Interviewer: One lysine stands out on our target, the putative sulfurtransferase DsrE from Pseudoalteromonas: it sits on a strand and meets both chains of an antibody Fv.

The target sequence is: MANIIISYHASVTAHDSLQHLLRFTKSALALGHTVSGVFLYQDAVFHASNHFSLPSDELQVTDIWQSLADLGIKLTLCVTAAEKRGLDITSCEPFEVAGLAEFAMDASKADKWVQIK

The starting Fv is: VH: QVQLVQSGAEVKKPGASVKVSCKASGYDFTKHQMNWMRQAPGQGLEWMGWISKIIDVATYADKFQGRVTFTLDTSISTAYMELSRLRSDDTAVYYCARMTSKYGRTWIDYWGQGTLVTVSS VL: DVVMTQSPLSLPVTLGQPASISCRSSQSLVDFTGDTYLHWYLQKPGQSPQLLIYLVSNRASGVPDRFSGSGSGTDFTLKISRVEAEDVGVYYCMQNLQEPYTFGQGTKLEIK

Backbone model:
């Protein structure tokens, strides 16, 4: 029974990586592990944008993140990565802003730190 | 208002199975995990596991793995718990309970009224 | 498994007087983001449990402000500032940081 924390680096259009996150999370939970959080880094911070326009499958992406939050998985995004990209973080629900140093400290305490690119 | 209504009391013999239902109303059934707990007479509470429609996952406490199955029928907003190969020490009140969330923080907020399952020869 | 230990297990109290219930966990209940997954429930006689306090100190809807929760890490306290007759029942602390989710043994509150 492991505590898992995830850093997610893939852009909003990298659907294969998002499916990988879902399958990993489902398998981990089914095996009795915990997934305590997903931290968005690099271009992945745009998953939190209210202004990003996507094709008709955008609703599936937004629903996926909300569904993970509803499972008790904390969603955070790197404040510095968002600022460097000009992302408006005043309304980024279900995500919360966090620092990279804070995440790195949390990841060092987890049983597993998984990076999905 | 959130309400969880469970099926009625059951009397079973050792070796049999029981299936308890939990009908939900007053909220979006598919947006919340459903937990199952039990309470033996005069004893404390014991968590059995949870099921979620969100990503079609059920998880079970190790003690019950292989004997318990959780299912959902979303068309009638009903959760089911089936416990097989019953023993006398499975005599308990069984509860369904809703998990709620806020920004990835979760807690159990509403419980069903409980279902007494008695296992006796 | 995270062991939850309550003290006292039996708590006779005079009406109108304060009551305090302790809960200790065998491991920290703080997750990686600093949230603490400790909750309190009341099971009144003949009833199912009901939520009182979630995440250490937040009162559930409809719970009177005479109930308060506090604590950190592994040590938690539920306080009732002025016990009323309707407060009779068994109080449980509960953690859902790690599976299996676990409850304390219960504290039975009775009026003397």
């Amino acid at each position: 029974m492991a505590n898992i924390i995830i850093s997610y680096h893939a852009s909003v259009t990298a659907h294969d990586s998002l499916q990988h996150l879902l399958r990993f999370t489902k398998s981990a939970l089914a095996l009795g592990h915990t997934v305590s959080g997903v931290f968005l880094y690099q271009d992945a911070v745009f998953h939190a944008s209210n202004h990003f326009s996507l094709p008709s499958d955008e609703l599936q992406v937004t629903d996926i993140w909300q569904s993970l939050a509803d499972l008790g998985i904390k969603l955070t995004l790197c404040v510095t990565a968002a600022e460097k990209r000009g992302l408006d973080i005043t309304s980024c629900e279900p995500f919360e802003v966090a620092g990279l140093a804070e995440f790195a400290m949390d990841a060092s305490k987890a049983d597993k730190w998984v990076q999905i690119k | 208002q959130v309400q969880l209504v469970q099926s009625g009391a059951e009397v079973k013999k050792p070796g049999a199975s029981v299936k308890v239902s939990c009908k939900a109303s007053g909220y979006d059934f598919t947006k919340h995990q459903m937990n199952w707990m039990r309470q033996a007479p005069g004893q404390g509470l014991e968590w059995m596991g949870w099921i979620s429609k969100i990503i079609d996952v059920a998880t079970y406490a190790d003690k019950f793995q292989g004997r318990v199955t959780f299912t959902l029928d979303t068309s009638i907003s009903t959760a089911y718990m089936e416990l097989s190969r019953l023993r006398s020490d499975d005599t308990a009140v069984y509860y369904c309970a809703r998990m709620t969330s806020k920004y990835g923080r979760t807690w159990i907020d509403y419980w069903g009224q409980g279902t007494l399952v008695t296992v006796s020869s | 498994d995270v062991v939850m230990t309550q003290s006292p297990l039996s708590l006779p109290v005079t009406l109108g007087q304060p009551a305090s219930i302790s809960c200790r966990s065998s491991q920290s209940l703080v997750d990686f983001t600093g949230d603490t997954y400790l909750h309190w429930y009341l099971q009144k006689p003949g009833q199912s449990p009901q939520l009182l306090i979630y995440l250490v100190s937040n009162r559930a809807s409809g719970v009177p402000d005479r109930f308060s929760g506090s604590g950190s890490g592994t040590d938690f306290t539920l306080k009732i500032s002025r016990v009323e007759a309707e407060d009779v029942g068994v109080y449980y602390c509960m953690q859902n940081l790690q599976e299996p989710y676990t409850f304390g043994q219960g504290t039975k509150l009775e009026i003397k």

How should we read the trials?

Designer: Structures and binding outcomes alike are computational estimates, and none has been measured. That lysine is K74. Target residues have no prefix, while H: and L: mark the binder's heavy and light chains. Numbering is sequential along each chain.

Interviewer: What happens with L:F32→V, in CDR-L1?

Designer: The phenylalanine rests against I5, S36 and D106. Valine is predicted to weaken binding greatly, so the start remains our baseline. No reliable pose emerges, which leaves lost ring contact as only a possible cause.

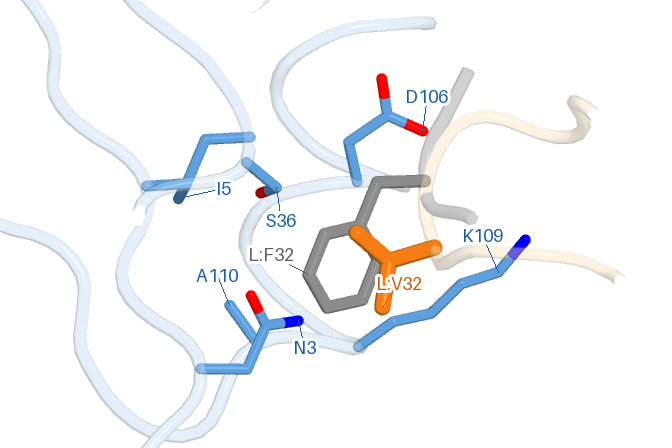
L:F32→V near I5, S36 and D106, with the old side chain gray, the new one orange and target residues blue. Here and below, any dashes link polar atoms that lie close in one sampled model; the discussion ignores those that don't recur across predictions.

Interviewer: And L:D35→F, in the same loop?

Designer: The aspartate lies against K74 and forms a salt bridge with it. Phenylalanine comes out far behind in the prediction. Its placement is uncertain, but removing a negative partner of K74 is the likely cost.

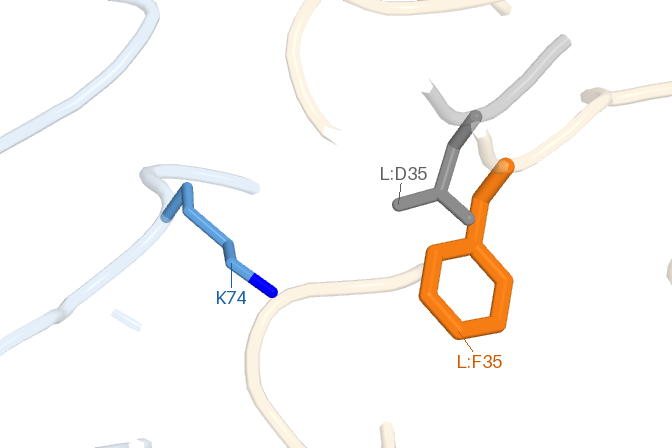
L:D35→F beside K74.

Interviewer: What about H:Q33→K, in CDR-H1?

Designer: The glutamine touches the helix residue L71 and hydrogen-bonds to its backbone. Lysine is predicted to improve binding and joins the baseline. It keeps both interactions, while H:Y103 loses a hydrogen bond to E93 and L:D35 eases away from K74. The contacts don't explain the gain, though positive charge may suit nearby D70.

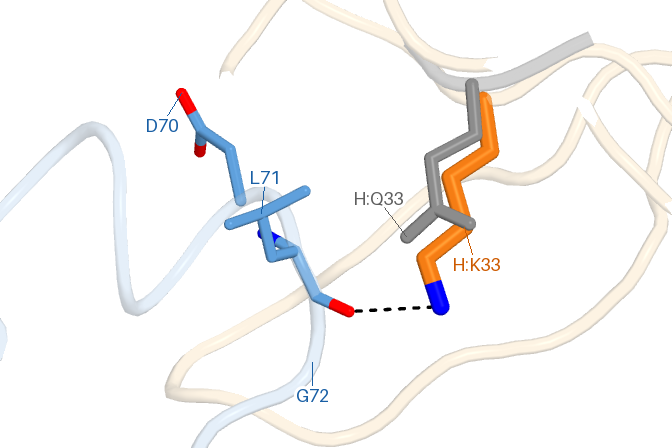
H:Q33→K with D70, L71 and G72.

Interviewer: How does H:S101→R fare in CDR-H3?

Designer: The serine sits against D70. This variant is predicted to bind worse, even though arginine adds a salt bridge to D70. Contacts shift as far away as L:F32, so accommodating the long side chain may disturb the fit.

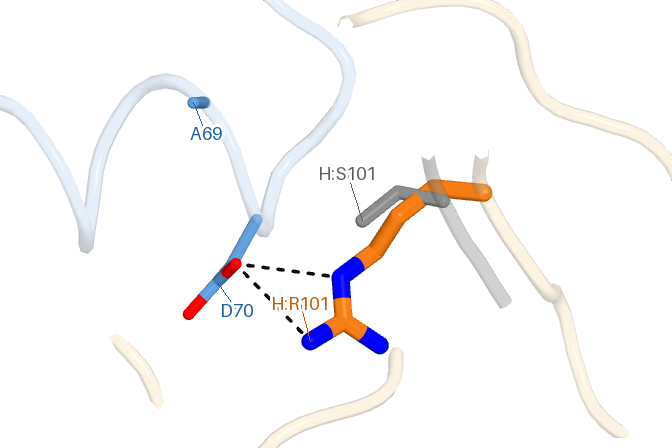
H:S101→R near A69 and D70.

Interviewer: What does L:F32→V do on the current baseline?

Designer: Here the ring touches I5, S36, G37, K74 and D106. This time valine is predicted to strengthen binding, and it is carried forward. It meets K109, while L:T33 reaches D106, L:D35 settles against K74 again and H:Y103 contacts E96. Only H:K33 distinguishes this variant from the earlier valine one, so the effect depends on context, perhaps through how the Fv seats itself.

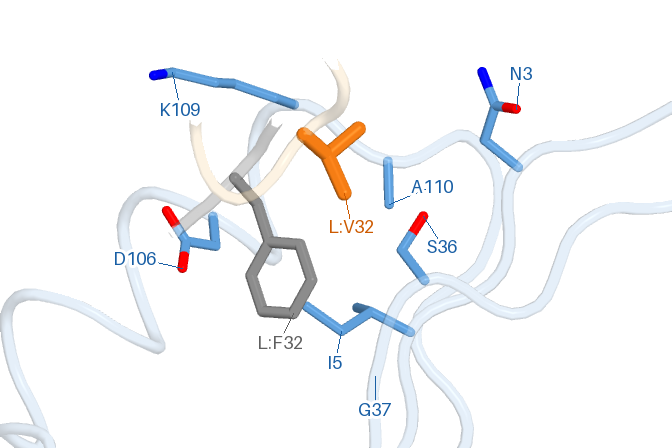
L:F32→V among I5, S36, D106 and K109.

Interviewer: And H:I55→V, in CDR-H2?

Designer: The isoleucine contacts K26, L29 and L71, all on helices. Predicted binding is about the same, and the baseline keeps isoleucine. Valine holds K26 and L71 but misses L29, suggesting that this contact is dispensable.

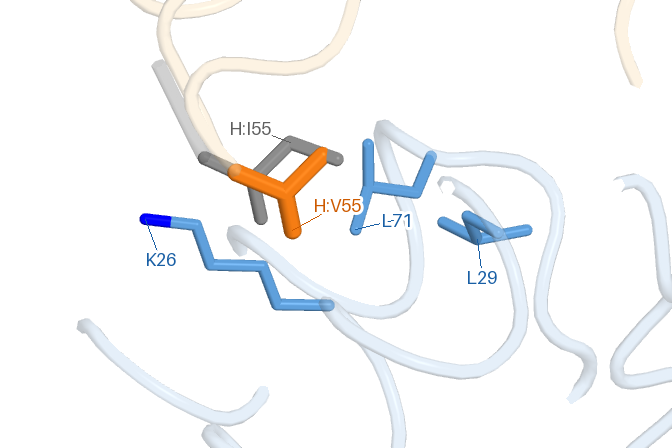
H:I55→V with K26, L29 and L71.

Interviewer: What comes of L:T33→E?

Designer: The threonine hydrogen-bonds to K74 and touches both it and D106. The change is predicted to impair binding. Glutamate makes a salt bridge with K74 and a hydrogen bond to S36, but it also brings negative charge close to D106. That repulsion probably outweighs the gains.

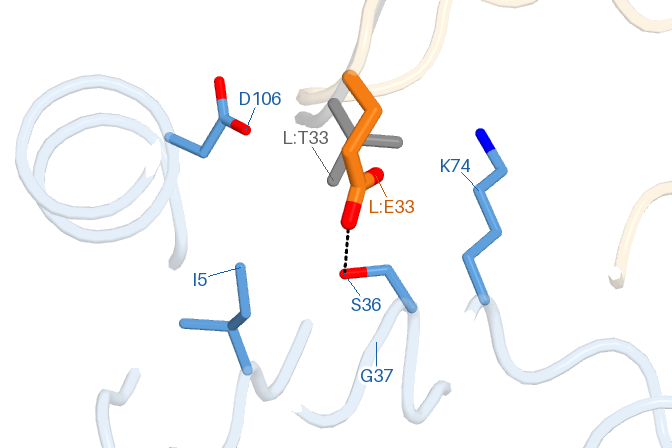
L:T33→E near S36, K74 and D106.

Interviewer: How does H:S101→R behave with L:V32 present?

Designer: In this baseline the serine hydrogen-bonds to D70. Arginine is predicted to diminish binding sharply. It again forms the salt bridge, but H:K33 lets go of L71 and L:T33 leaves D106. Its bulk seems to displace other parts of the interface.

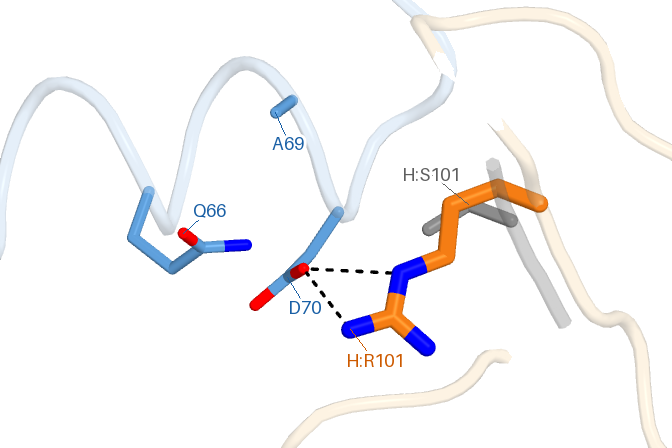
H:S101→R with Q66, A69 and D70.

Interviewer: Further along CDR-H3, what about H:Y103→K?

Designer: The tyrosine lies across E93, P94 and E96, with a hydrogen bond to E93. Lysine comes out roughly level in the prediction and is not kept. It touches only E96, and H:S101 loses its bond to D70. Attraction to this acidic patch may offset those losses.

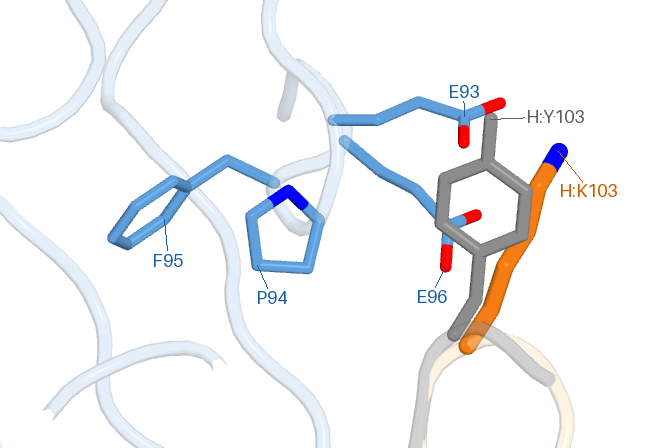
H:Y103→K beside E93, P94 and E96.

Interviewer: And H:T106→K?

Designer: This CDR-H3 threonine only grazes D70, L71 and G72. With lysine, the design is predicted to bind worse. The new side chain presses on G72, H:K33 loses L71, and H:S101 trades its original hydrogen bond for bonds to the backbone of A69 and D70. There may be too little room for a long residue.

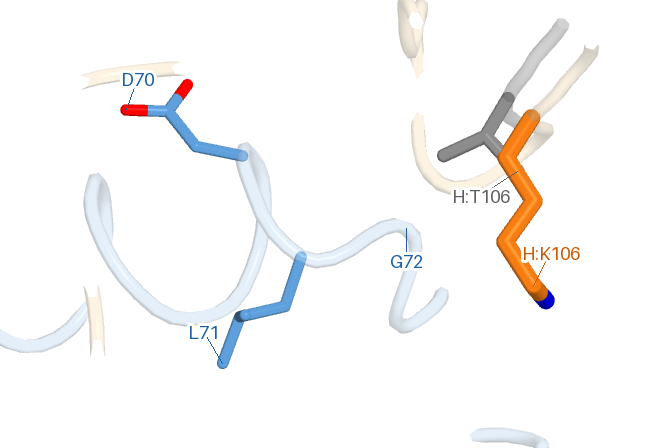
H:T106→K near D70, L71 and G72.

Interviewer: What does the H:S101→L trial show?

Designer: It removes the hydroxyl that bonds to D70, and it is predicted to weaken binding substantially. Leucine touches D70 without a hydrogen bond. H:K31 gains a salt bridge to D70, but H:K33 loses L71 and H:I54 loses S67. A larger, nonpolar residue appears to fit this polar spot poorly.

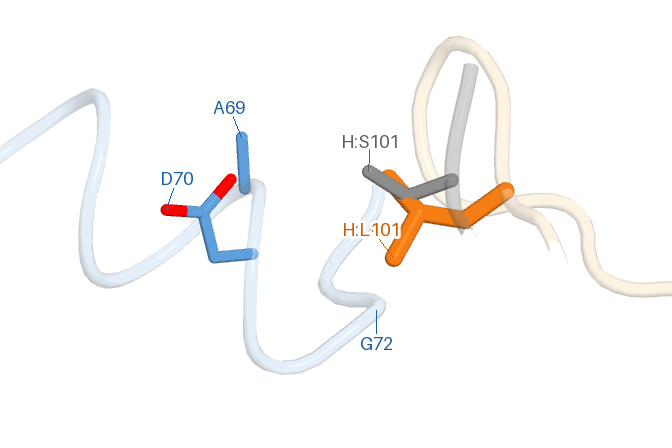
H:S101→L with A69, D70 and G72.

Interviewer: And H:S101→W?

Designer: Again the starting point is serine's bond to D70. Tryptophan comes out far behind in the prediction. It leans on D70 and bonds to its backbone, while H:K33 loses its hydrogen bond to L71. Charged, aliphatic and aromatic replacements all trail serine, which points to size as the shared problem.

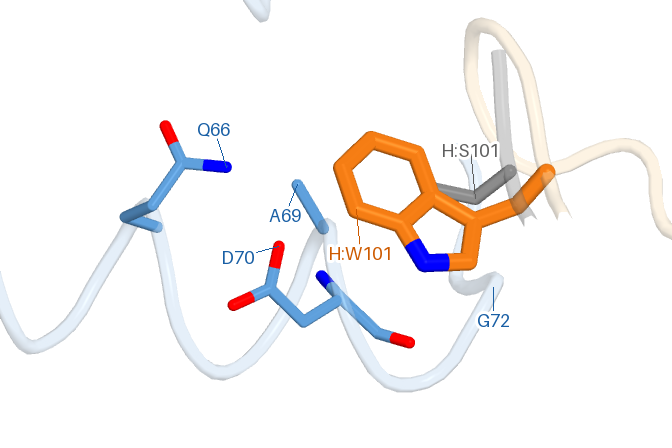
H:S101→W among Q66, A69, D70 and G72.

Interviewer: Back in CDR-H2, how does H:T59→M do?

Designer: The threonine just brushes L29 and A30. Predicted binding is essentially unchanged, so threonine stays. Methionine skims those residues and G72, as might be expected at the rim. H:K33 loses L71 and H:I54 loses S67 here too, so those losses alone cannot explain the earlier setbacks.

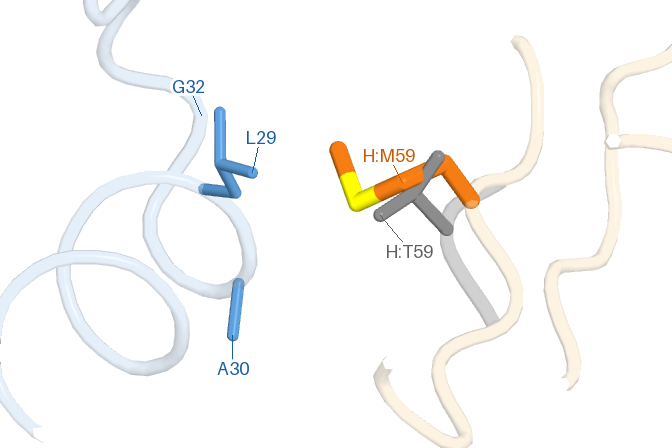
H:T59→M near L29, A30 and G32.

Interviewer: What about H:I54→N?

Designer: The isoleucine nestles against S67, D70 and L71. Asparagine is predicted to impair binding severely. There is no trustworthy pose to inspect, but a polar amide is probably a poor substitute for nonpolar contact with this helix.

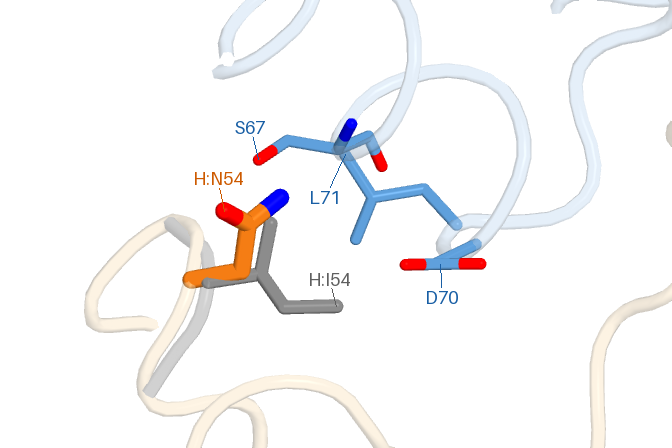
H:I54→N laid onto the earlier design's pose, with S67, D70 and L71.

Interviewer: And H:S52→T, in the same loop?

Designer: The serine makes only glancing contact with L71. Threonine is predicted to boost binding and enters the baseline. It too hardly reaches L71, so the contacts offer no explanation. Its extra methyl group might steady the loop.

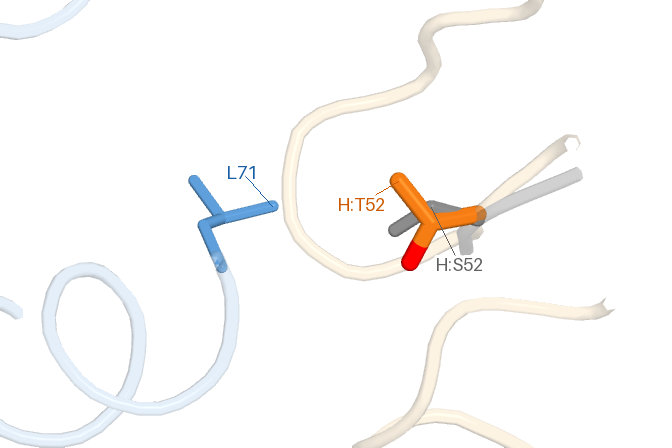
H:S52→T beside L71.

Interviewer: Which design ranks highest overall?

Designer: The one combining H:Q33→K, H:S52→T and L:F32→V. It is predicted to bind far better than the start, with a confidently modelled interface.

Its sequence is: VH: QVQLVQSGAEVKKPGASVKVSCKASGYDFTKHKMNWMRQAPGQGLEWMGWITKIIDVATYADKFQGRVTFTLDTSISTAYMELSRLRSDDTAVYYCARMTSKYGRTWIDYWGQGTLVTVSS VL: DVVMTQSPLSLPVTLGQPASISCRSSQSLVDVTGDTYLHWYLQKPGQSPQLLIYLVSNRASGVPDRFSGSGSGTDFTLKISRVEAEDVGVYYCMQNLQEPYTFGQGTKLEIK

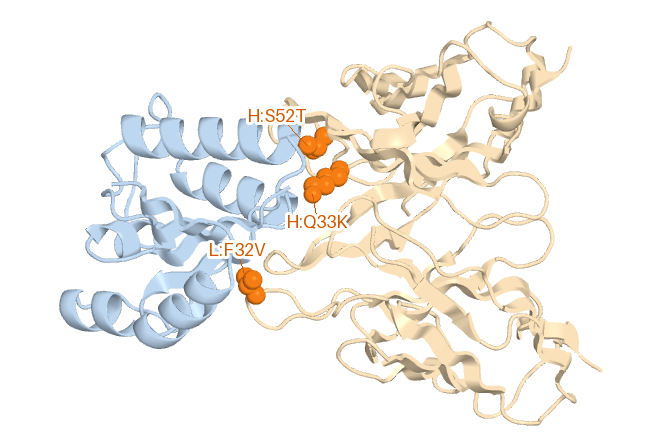
The whole final complex, with the target pale blue, the binder pale orange and side chains that differ from the start as orange spheres.

Interviewer: So what does this target want from a binder?

Designer: Around K74, the predictions favor salt bridges from L:D31 and L:D35, with a neutral hydrogen-bonding residue at L:T33. On the helices, they favor nonpolar contact from H:I54, H:I55 and H:V57, lysine at H:33 reaching the L71 backbone, threonine at H:52, and a small hydroxyl side chain at H:101 facing D70. H:Y103 and H:R105 cover the acidic patch around E96, where lysine can stand in for the tyrosine. The roles of L:D31, H:V57 and H:R105 rest on modelled contacts alone, and valine at L:32 is favored only alongside H:K33.

The predictions disfavor bulk at H:101, lysine at H:106, a polar amide at H:54, an aromatic in place of L:D35, and added negative charge beside D106. A new salt bridge appears not to be enough when the side chain making it fits its surroundings poorly.